The target is an SCP2 domain-containing protein from Hyphomicrobiaceae.

Target sequence: MCSSGDPINVIEKLQNLVNDDAALVNRGRWMSADMLLQIGDTGHLVEIRKGRIENVSPANVYVTPYDFKIRGTEEAWQEFWKPLPKPRHHDIIALIREGKMQMEGNIEMAMANFLTLKLMLEKPRKVGGAS

Starting minibinder sequence: MDELQRELFSLYGLFEDEEPRMSEEDVRRIRRRLLRLFRDFGRLREAVRRGRLTPEETREAERRLRREMRRVAAEIRRAARRRR

Backbone model:
């Protein structure tokens, strides 16, 4: 029984997907941040150091310290990770514009590094899109 | 606050759409203004969360932020209309 389309399962794969892409790691080498990814009331803390993901762990979204958070519903994250997302669901900017995701915390830091963040978060599309 | 965030990210989308038509100088300048807007928005959200502003003060701060967003949008459009 496969549940690999579950956003939690996708988040757990981020560390290897990102770290195995040397060009992406190098592109992001100036970014170190604790990023909280929130799906409904469920969270994962993604610890980024010099472009590598050093740890991904379950986190309590109400108490865990973070630099910035990206929050969305399970449906929003599922659509974002499809190989060919629907129009206006194809990136984080579009989902925030639609009100389906929110960014909180040090938003300036996130946006200063946005290209790297976009590429990191989009990595699972190649894996999840095999269908 | 959620609507203001949507508006700010819509402004960023406009910048991304017009960036190929701008000089490198204009891109750098406008990006810096956008980052200041994200900083100011984050500070406003934090001030509201901590109860540092009345509802009236919040609405006024939101209006000031929207005015700056409109000025940046106009600058984006001007920069994109320039041709070399």
């Amino acid at each position: 029984m496969c549940s690999s389309g579950d956003p939690i399962n996708v988040i757990e794969k981020l560390q290897n997907l990102v770290n195995d892409d040397a060009a992406l790691v190098n592109r992001g080498r100036w970014m170190s941040a604790d990023m909280l990814l929130q799906i409904g009331d469920t969270g994962h803390l993604v610890e980024i150091r010099k472009g590598r993901i050093e740890n991904v762990s379950p986190a309590n979204v109400y108490v865990t310290p973070y630099d910035f958070k990206i929050r969305g519903t399970e449906e929003a994250w599922q659509e974002f990770w499809k190989p060919l997302p629907k129009p206006r669901h194809h990136d984080i900017i579009a989902l925030i514009r639609e009100g389906k995701m929110q960014m909180e915390g040090n938003i300036e830091m996130a946006m200063a590094n946005f290209l790297t963040l976009k590429l990191m978060l989009e990595k699972p599309r190649k894996v999840g899109g095999a269908s | 606050m959620d609507e203001l965030q949507r508006e700010l990210f819509s402004l960023y989308g406009l910048f991304e759409d017009e960036e190929p038509r701008m000089s490198e100088e204009d891109v750098r300048r406008i990006r810096r203004r956008l980052l200041r807007l994200f900083r100011d928005f984050g500070r406003l959200r934090e001030a509201v969360r901590r109860g540092r502003l009345t509802p009236e003060e919040t609405r006024e701060a939101e209006r000031r932020l929207r005015r700056e967003m409109r000025r940046v949008a106009a600058e984006i459009r001007r920069a994109a209309r320039r041709r070399r």

All structures and binding effects here are model predictions, and experiments might show something different.

The binder with E16N, L35E and R39E is predicted to underperform the starting design, which remains the reference. The binder shifts its pose, and N16 hydrogen-bonds to target D91, where E16 faced a like charge. On the second helix, however, L35 gives up its packing against target E108, M111 and A112, and R39 its salt bridge to E108. Two new acids near that glutamate may outweigh any benefit from N16.

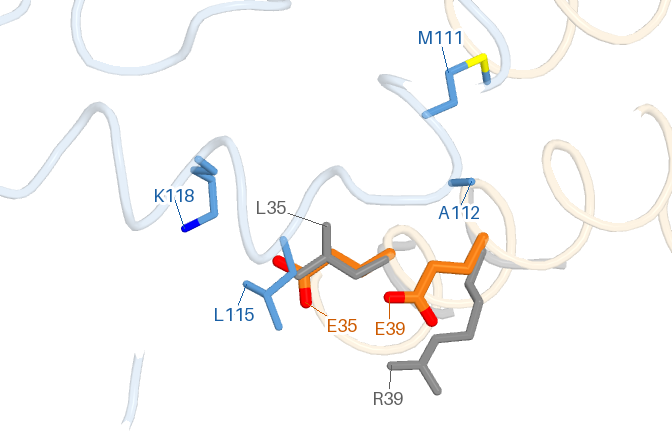
L35E and R39E near target M111, A112, L115 and K118, with the old binder laid onto the new pose, old side chains in gray, new ones in orange and target residues in blue. Each close-up shows one of several predicted models, with close polar atoms joined by dashes; the text counts only contacts that most of the models share.

If R6L were made, binding would probably be severely compromised. R6, on the binder's first helix, lies against target R97 and G99, whereas leucine rests on I96 instead. Binder E16 gains a salt bridge to target K118, but this apparently cannot make up for losing the arginine's long reach and polar tip.

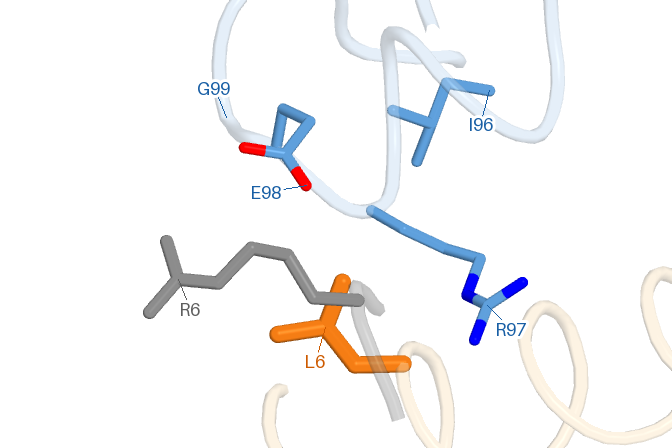
R6L beside target I96, R97, E98 and G99.

Predicted outcome of E3Q, Y12F and R21H: a more stable complex, and this mutant becomes the reference. Positions 3 and 21 have no lasting contact with the target before or after. F12 keeps the tyrosine's contacts with target I93 and M111 and adds F114. Elsewhere, binder R6 gains a hydrogen bond to the backbone of target R97, and binder R45 a salt bridge to target E104. Shedding a hydroxyl plausibly suits the nonpolar patch at position 12, though no edit can be credited alone.

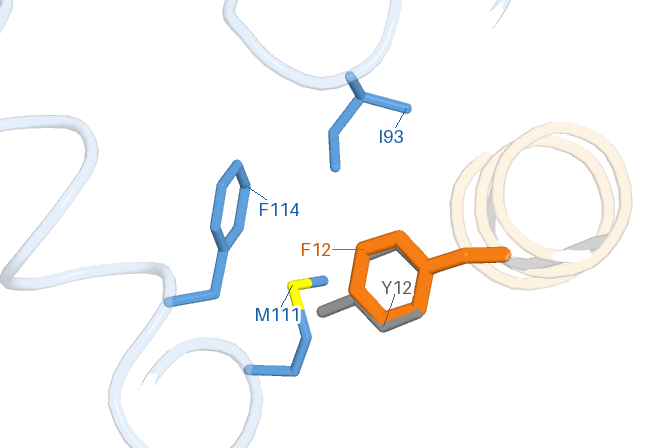
Y12F among target I93, M111 and F114.

Carrying R6H, S10D and G13K, the modelled complex appears far less stable than the reference. D10 replaces a hydrogen bond to target R97 with a salt bridge, and K13 settles against the same arginine. But H6 only grazes target I96, abandoning R97 and G99. Binder Q5 also loses its hydrogen bond to the target M103 backbone, and R45 its salt bridge. As with leucine, a shorter residue at position 6 may be part of the cost.

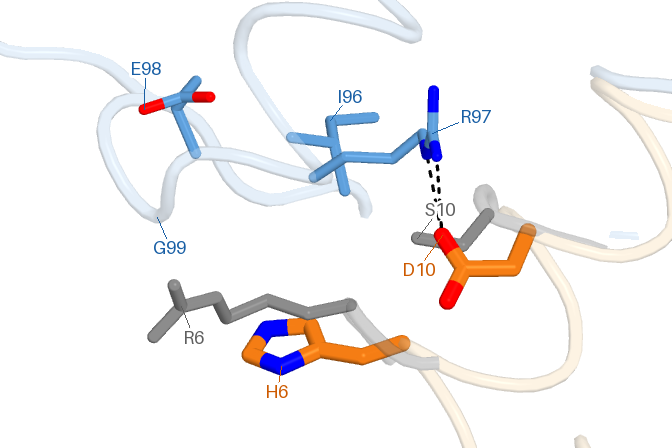
R6H and S10D near target I96, R97, E98 and G99.

The binder with S10R, F38T and R39K is predicted to fall far short of the reference. It has no reliable placement on the target, so only the old contacts offer clues. Arginine at position 10 would put a positive charge beside target R97, which serine hydrogen-bonds. Threonine is much smaller than F38, which covers target I107 and M111, while lysine at least keeps the charge of R39 beside target E108.

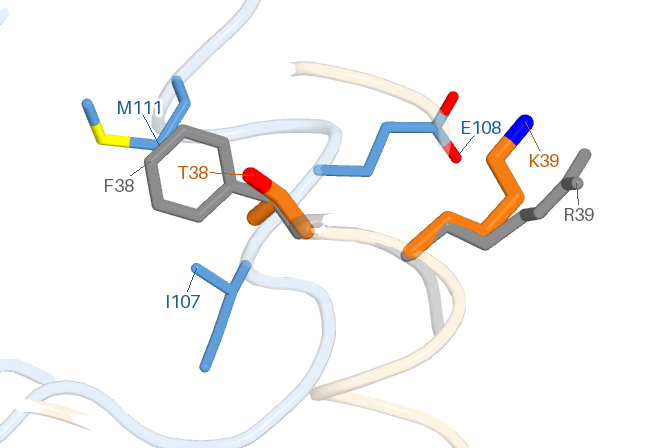
F38T and R39K near target I107, E108 and M111, with the mutant laid onto the reference pose.

If F9G, E16A and F38Q were made, binding would probably be badly weakened. The modelled position of the binder becomes uncertain. E16 only skims the target, but F9 nestles among target I93, I96, M103 and M111, and F38 continues that hydrophobic contact. Removing one ring and swapping the other for a polar amide likely hollows out the interface, and glycine may also loosen the first helix.

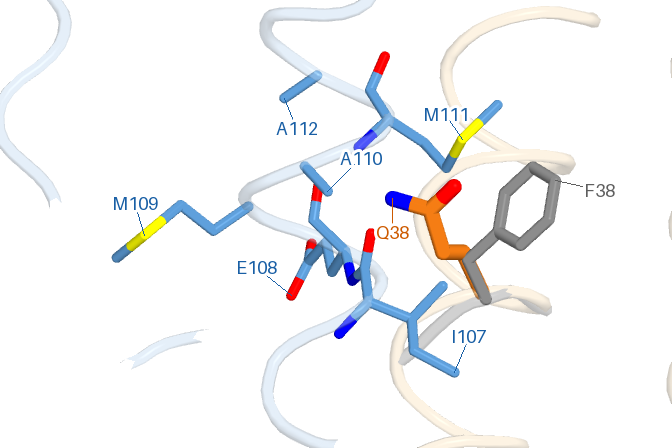
F38Q beside target residues I107 through A112, with the mutant laid onto the reference pose.

Predicted outcome of R31F: the complex is essentially unchanged, and the edit is not kept. Arginine and phenylalanine both just brush target M111 and A112 from the binder's second helix. This position seems too peripheral for a hydrophobic ring to bury much surface.

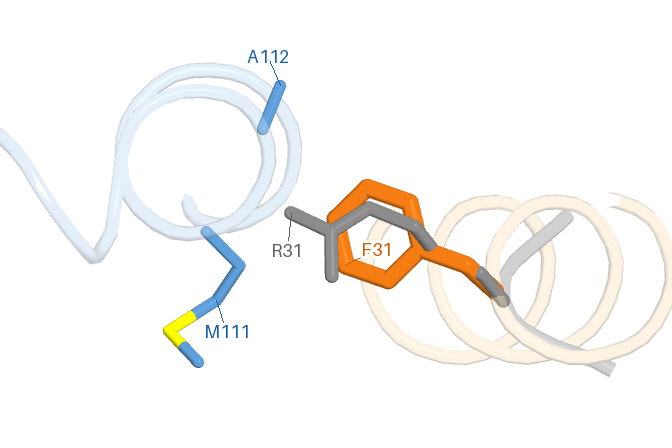
R31F near target M111 and A112.

Carrying R45Y, the modelled complex appears about as stable as the reference, which stays in place. R45, on the second helix, forms a salt bridge with target E104 and a hydrogen bond to the M103 backbone, but sits close to the positive target R71. Tyrosine lies against E104 and hydrogen-bonds to it. Relief from charge repulsion may roughly offset the lost salt bridge and backbone bond.

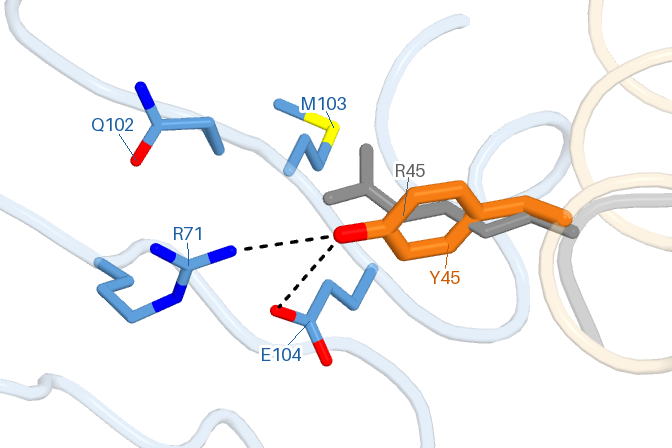
R45Y near target R71, Q102, M103 and E104.

The binder with R39H is predicted to underperform the reference. Both side chains rest against target E108, and in this reference the arginine forms no salt bridge, so the contacts do not explain the drop. One possibility is that a mostly neutral histidine offers the glutamate less electrostatic attraction.

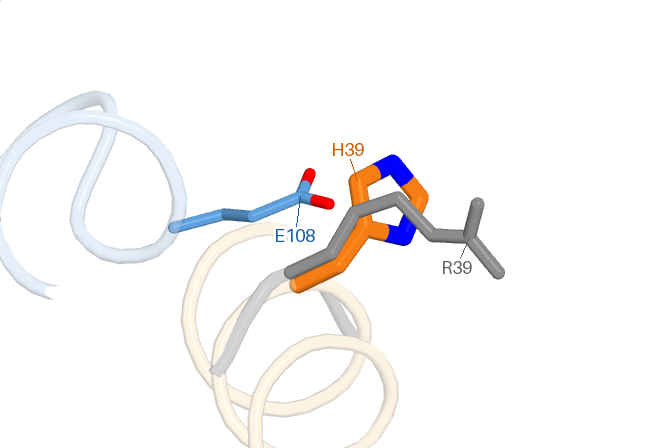
R39H beside target E108.

If F9H, L35R and R39E were made, binding would probably be heavily compromised. No dependable binding arrangement emerges. Histidine would bring polar atoms into the hydrophobic site of F9, arginine would put a charge where L35 meets target M111 and A112, and E39 would face the like charge of target E108. Each is a plausible liability, but their shares cannot be separated.

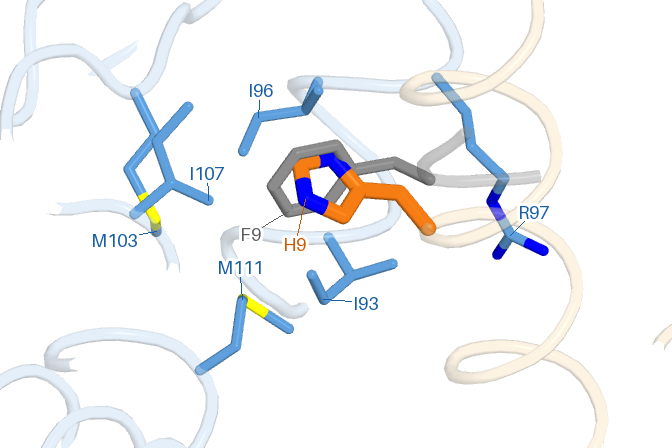
F9H among target I93, I96, R97, M103, I107 and M111.

Predicted outcome of D2Y, R31P and F41L: a strongly destabilized complex. Y2 keeps the aspartate's contact with target Q102 and adds hydrogen bonds to R71 and E104, while binder R45 loses its salt bridge to E104. L41 scarcely reaches target I107, which F41 covers, and P31 has no persistent target contact. Since position 31 accepts phenylalanine, any harm from proline would more likely come from distorting the second helix. The new hydrogen bonds do not rescue the combination.

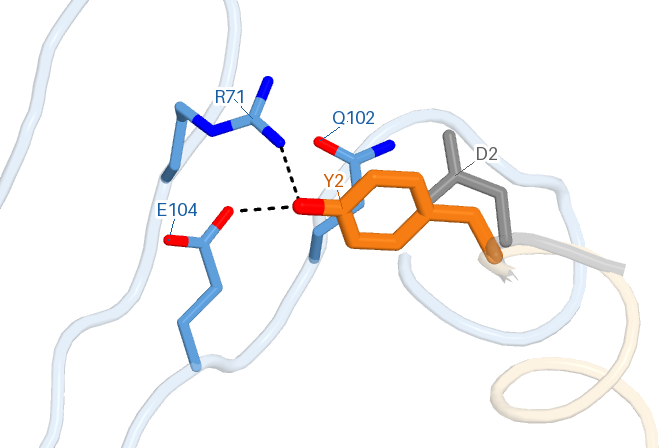
D2Y near target R71, Q102 and E104.

Carrying R45Q, the modelled complex appears more stable than the reference, and this mutant takes over that role. Glutamine keeps the hydrogen bond to the target M103 backbone and still lies against E104. The salt bridge goes, but so does the like-charge encounter with target R71. Tyrosine also removes the charge yet forfeits the backbone bond, which suggests that the gain comes from being neutral while preserving that bond.

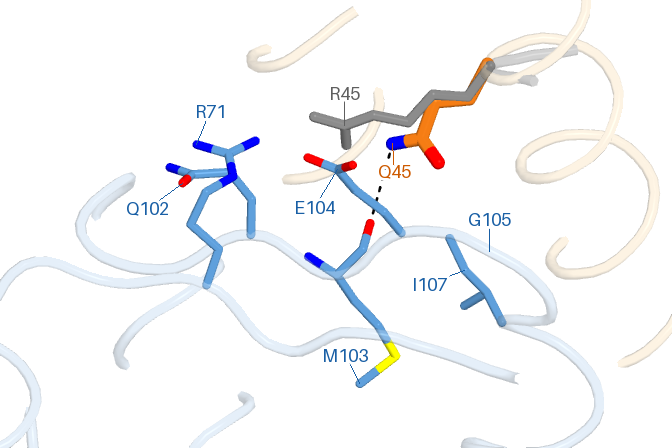
R45Q near target R71, M103, E104 and I107.

The binder with L35K is predicted to bind less well than the reference. Leucine touches target E108, M111 and A112, whereas lysine engages only E108, with which it forms a salt bridge. An ion pair at the surface must compete with water, and here it seems worth less than the nonpolar contact it displaces.

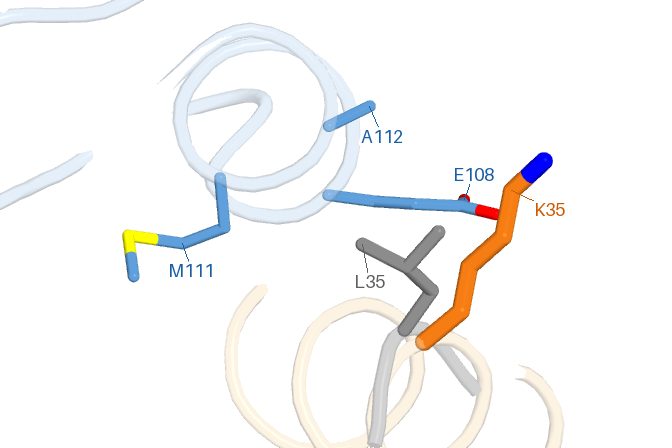
L35K near target E108, M111 and A112.

If R6F, F12P and F38Q were made, binding would probably be greatly impaired. The binder cannot be placed with any certainty. Phenylalanine cannot make the side-chain hydrogen bond of R6 to the target R97 backbone. Proline removes the ring that meets target I93, M111 and F114 and may kink the first helix, while Q38 again sets a polar group against target I107 and M111.

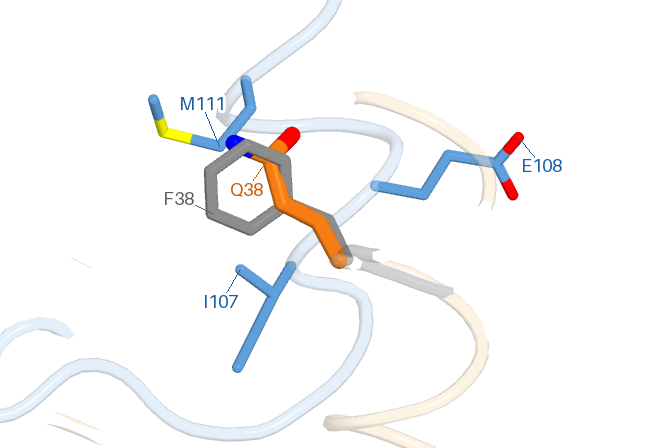
F38Q near target I107, E108 and M111, with the mutant laid onto the reference pose.

Predicted outcome of F9Y: the complex is destabilized. Tyrosine still contacts target I93, I96 and M111 but no longer M103, and binder L35 loses touch with target E108. The only chemical difference is a hydroxyl, so this hydrophobic site probably has little room or polar support for one.

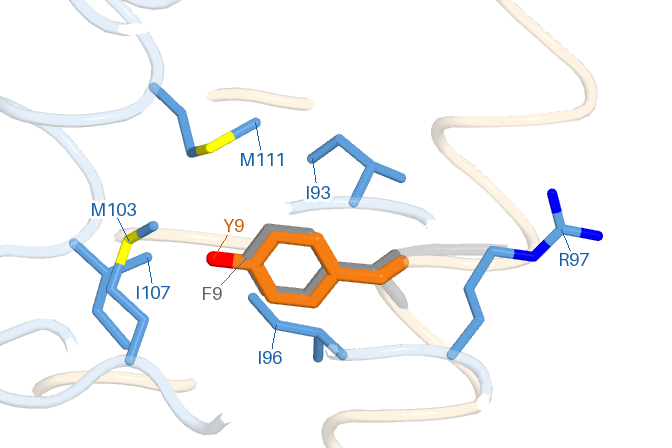
F9Y among target I93, I96, R97, M103, I107 and M111.

Carrying F9L, S10T and L35I, the modelled complex appears much less stable than the reference. Although each edit is conservative, no trustworthy pose is found. Leucine may underfill the site of F9 between target I93, I96, M103 and M111. Threonine and isoleucine branch close to the backbone, which suits helices less well and could disturb their contacts around target R97 and M111, respectively. Hydrophobic character alone may not be enough without the matching shape.

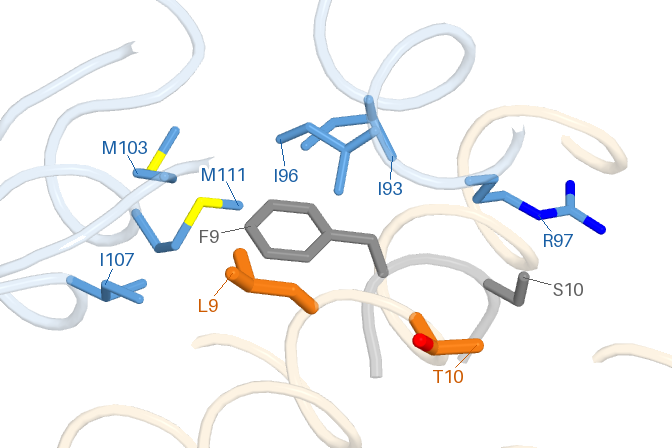
F9L and S10T near target I93, I96, R97, M103, I107 and M111.

The binder with L35V is predicted to trail the reference. Valine keeps the contact with target E108 but loses M111 and A112, presumably because it is too short. Lysine loses the same partners and also fares worse, which points to this nonpolar contact as the leucine's main contribution.

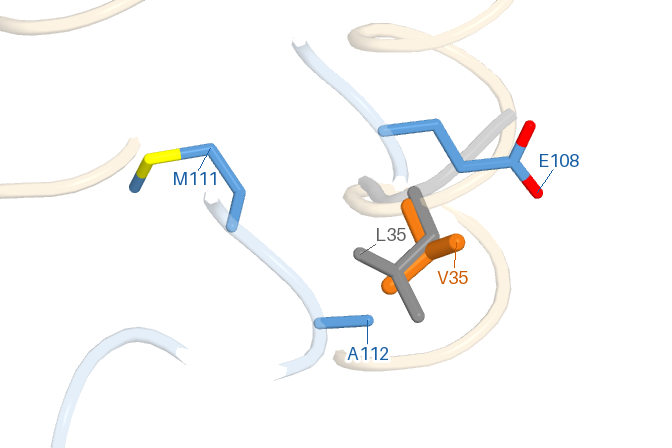
L35V near target E108, M111 and A112.

If S10G were made, binding would probably be about the same, and the edit is not adopted. Glycine loses the serine's hydrogen bond to target R97 and only brushes that residue. Binder E16 also comes near the like charge of target D91, and binder L35 slips off target E108. The serine's hydrogen bond therefore seems to contribute little.

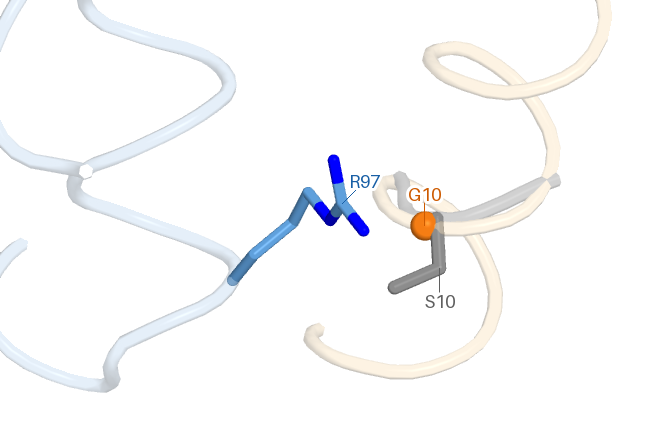
S10G beside target R97.

The best design overall carries E3Q, Y12F, R21H and R45Q. It is predicted to bind far better than the starting design, with a confidently modelled interface.

Final sequence: MDQLQRELFSLFGLFEDEEPHMSEEDVRRIRRRLLRLFRDFGRLQEAVRRGRLTPEETREAERRLRREMRRVAAEIRRAARRRR

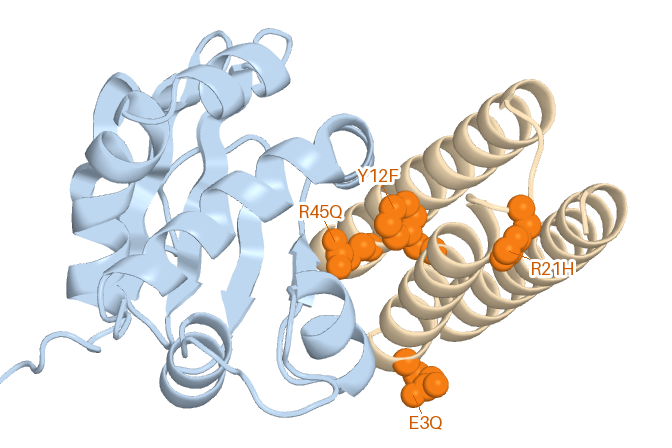
The whole final complex, with the target in pale blue, the binder in pale orange and side chains that differ from the start as orange spheres.

The predictions favor a binder that covers the target's hydrophobic surface, formed by I93, I96, M103, I107, M111, A112 and F114, with well-fitted nonpolar side chains from two helices. The clearest preferences are phenylalanine at binder position 9, where even tyrosine costs predicted stability, and leucine at 35, which reaches target M111 and A112 as valine and lysine do not. Phenylalanines at 12, 38 and 41 complete the patch, although the evidence for them comes only from combined edits.

Around that core, the predictions favor arginine at binder position 6, against target R97 and G99, and at 39, beside target E108. Binder Q5 and Q45 both hydrogen-bond to the target M103 backbone, and at 45 the neutral amide is preferred to a positive charge near target R71. Position 31 tolerates phenylalanine and position 10 glycine, without predicted gain. The changes to avoid are smaller or more polar residues in the core, replacing R6, and trading nonpolar contact for a surface salt bridge. Acids facing target E108 and prolines within the helices are also likely risks, though both appear only alongside other edits.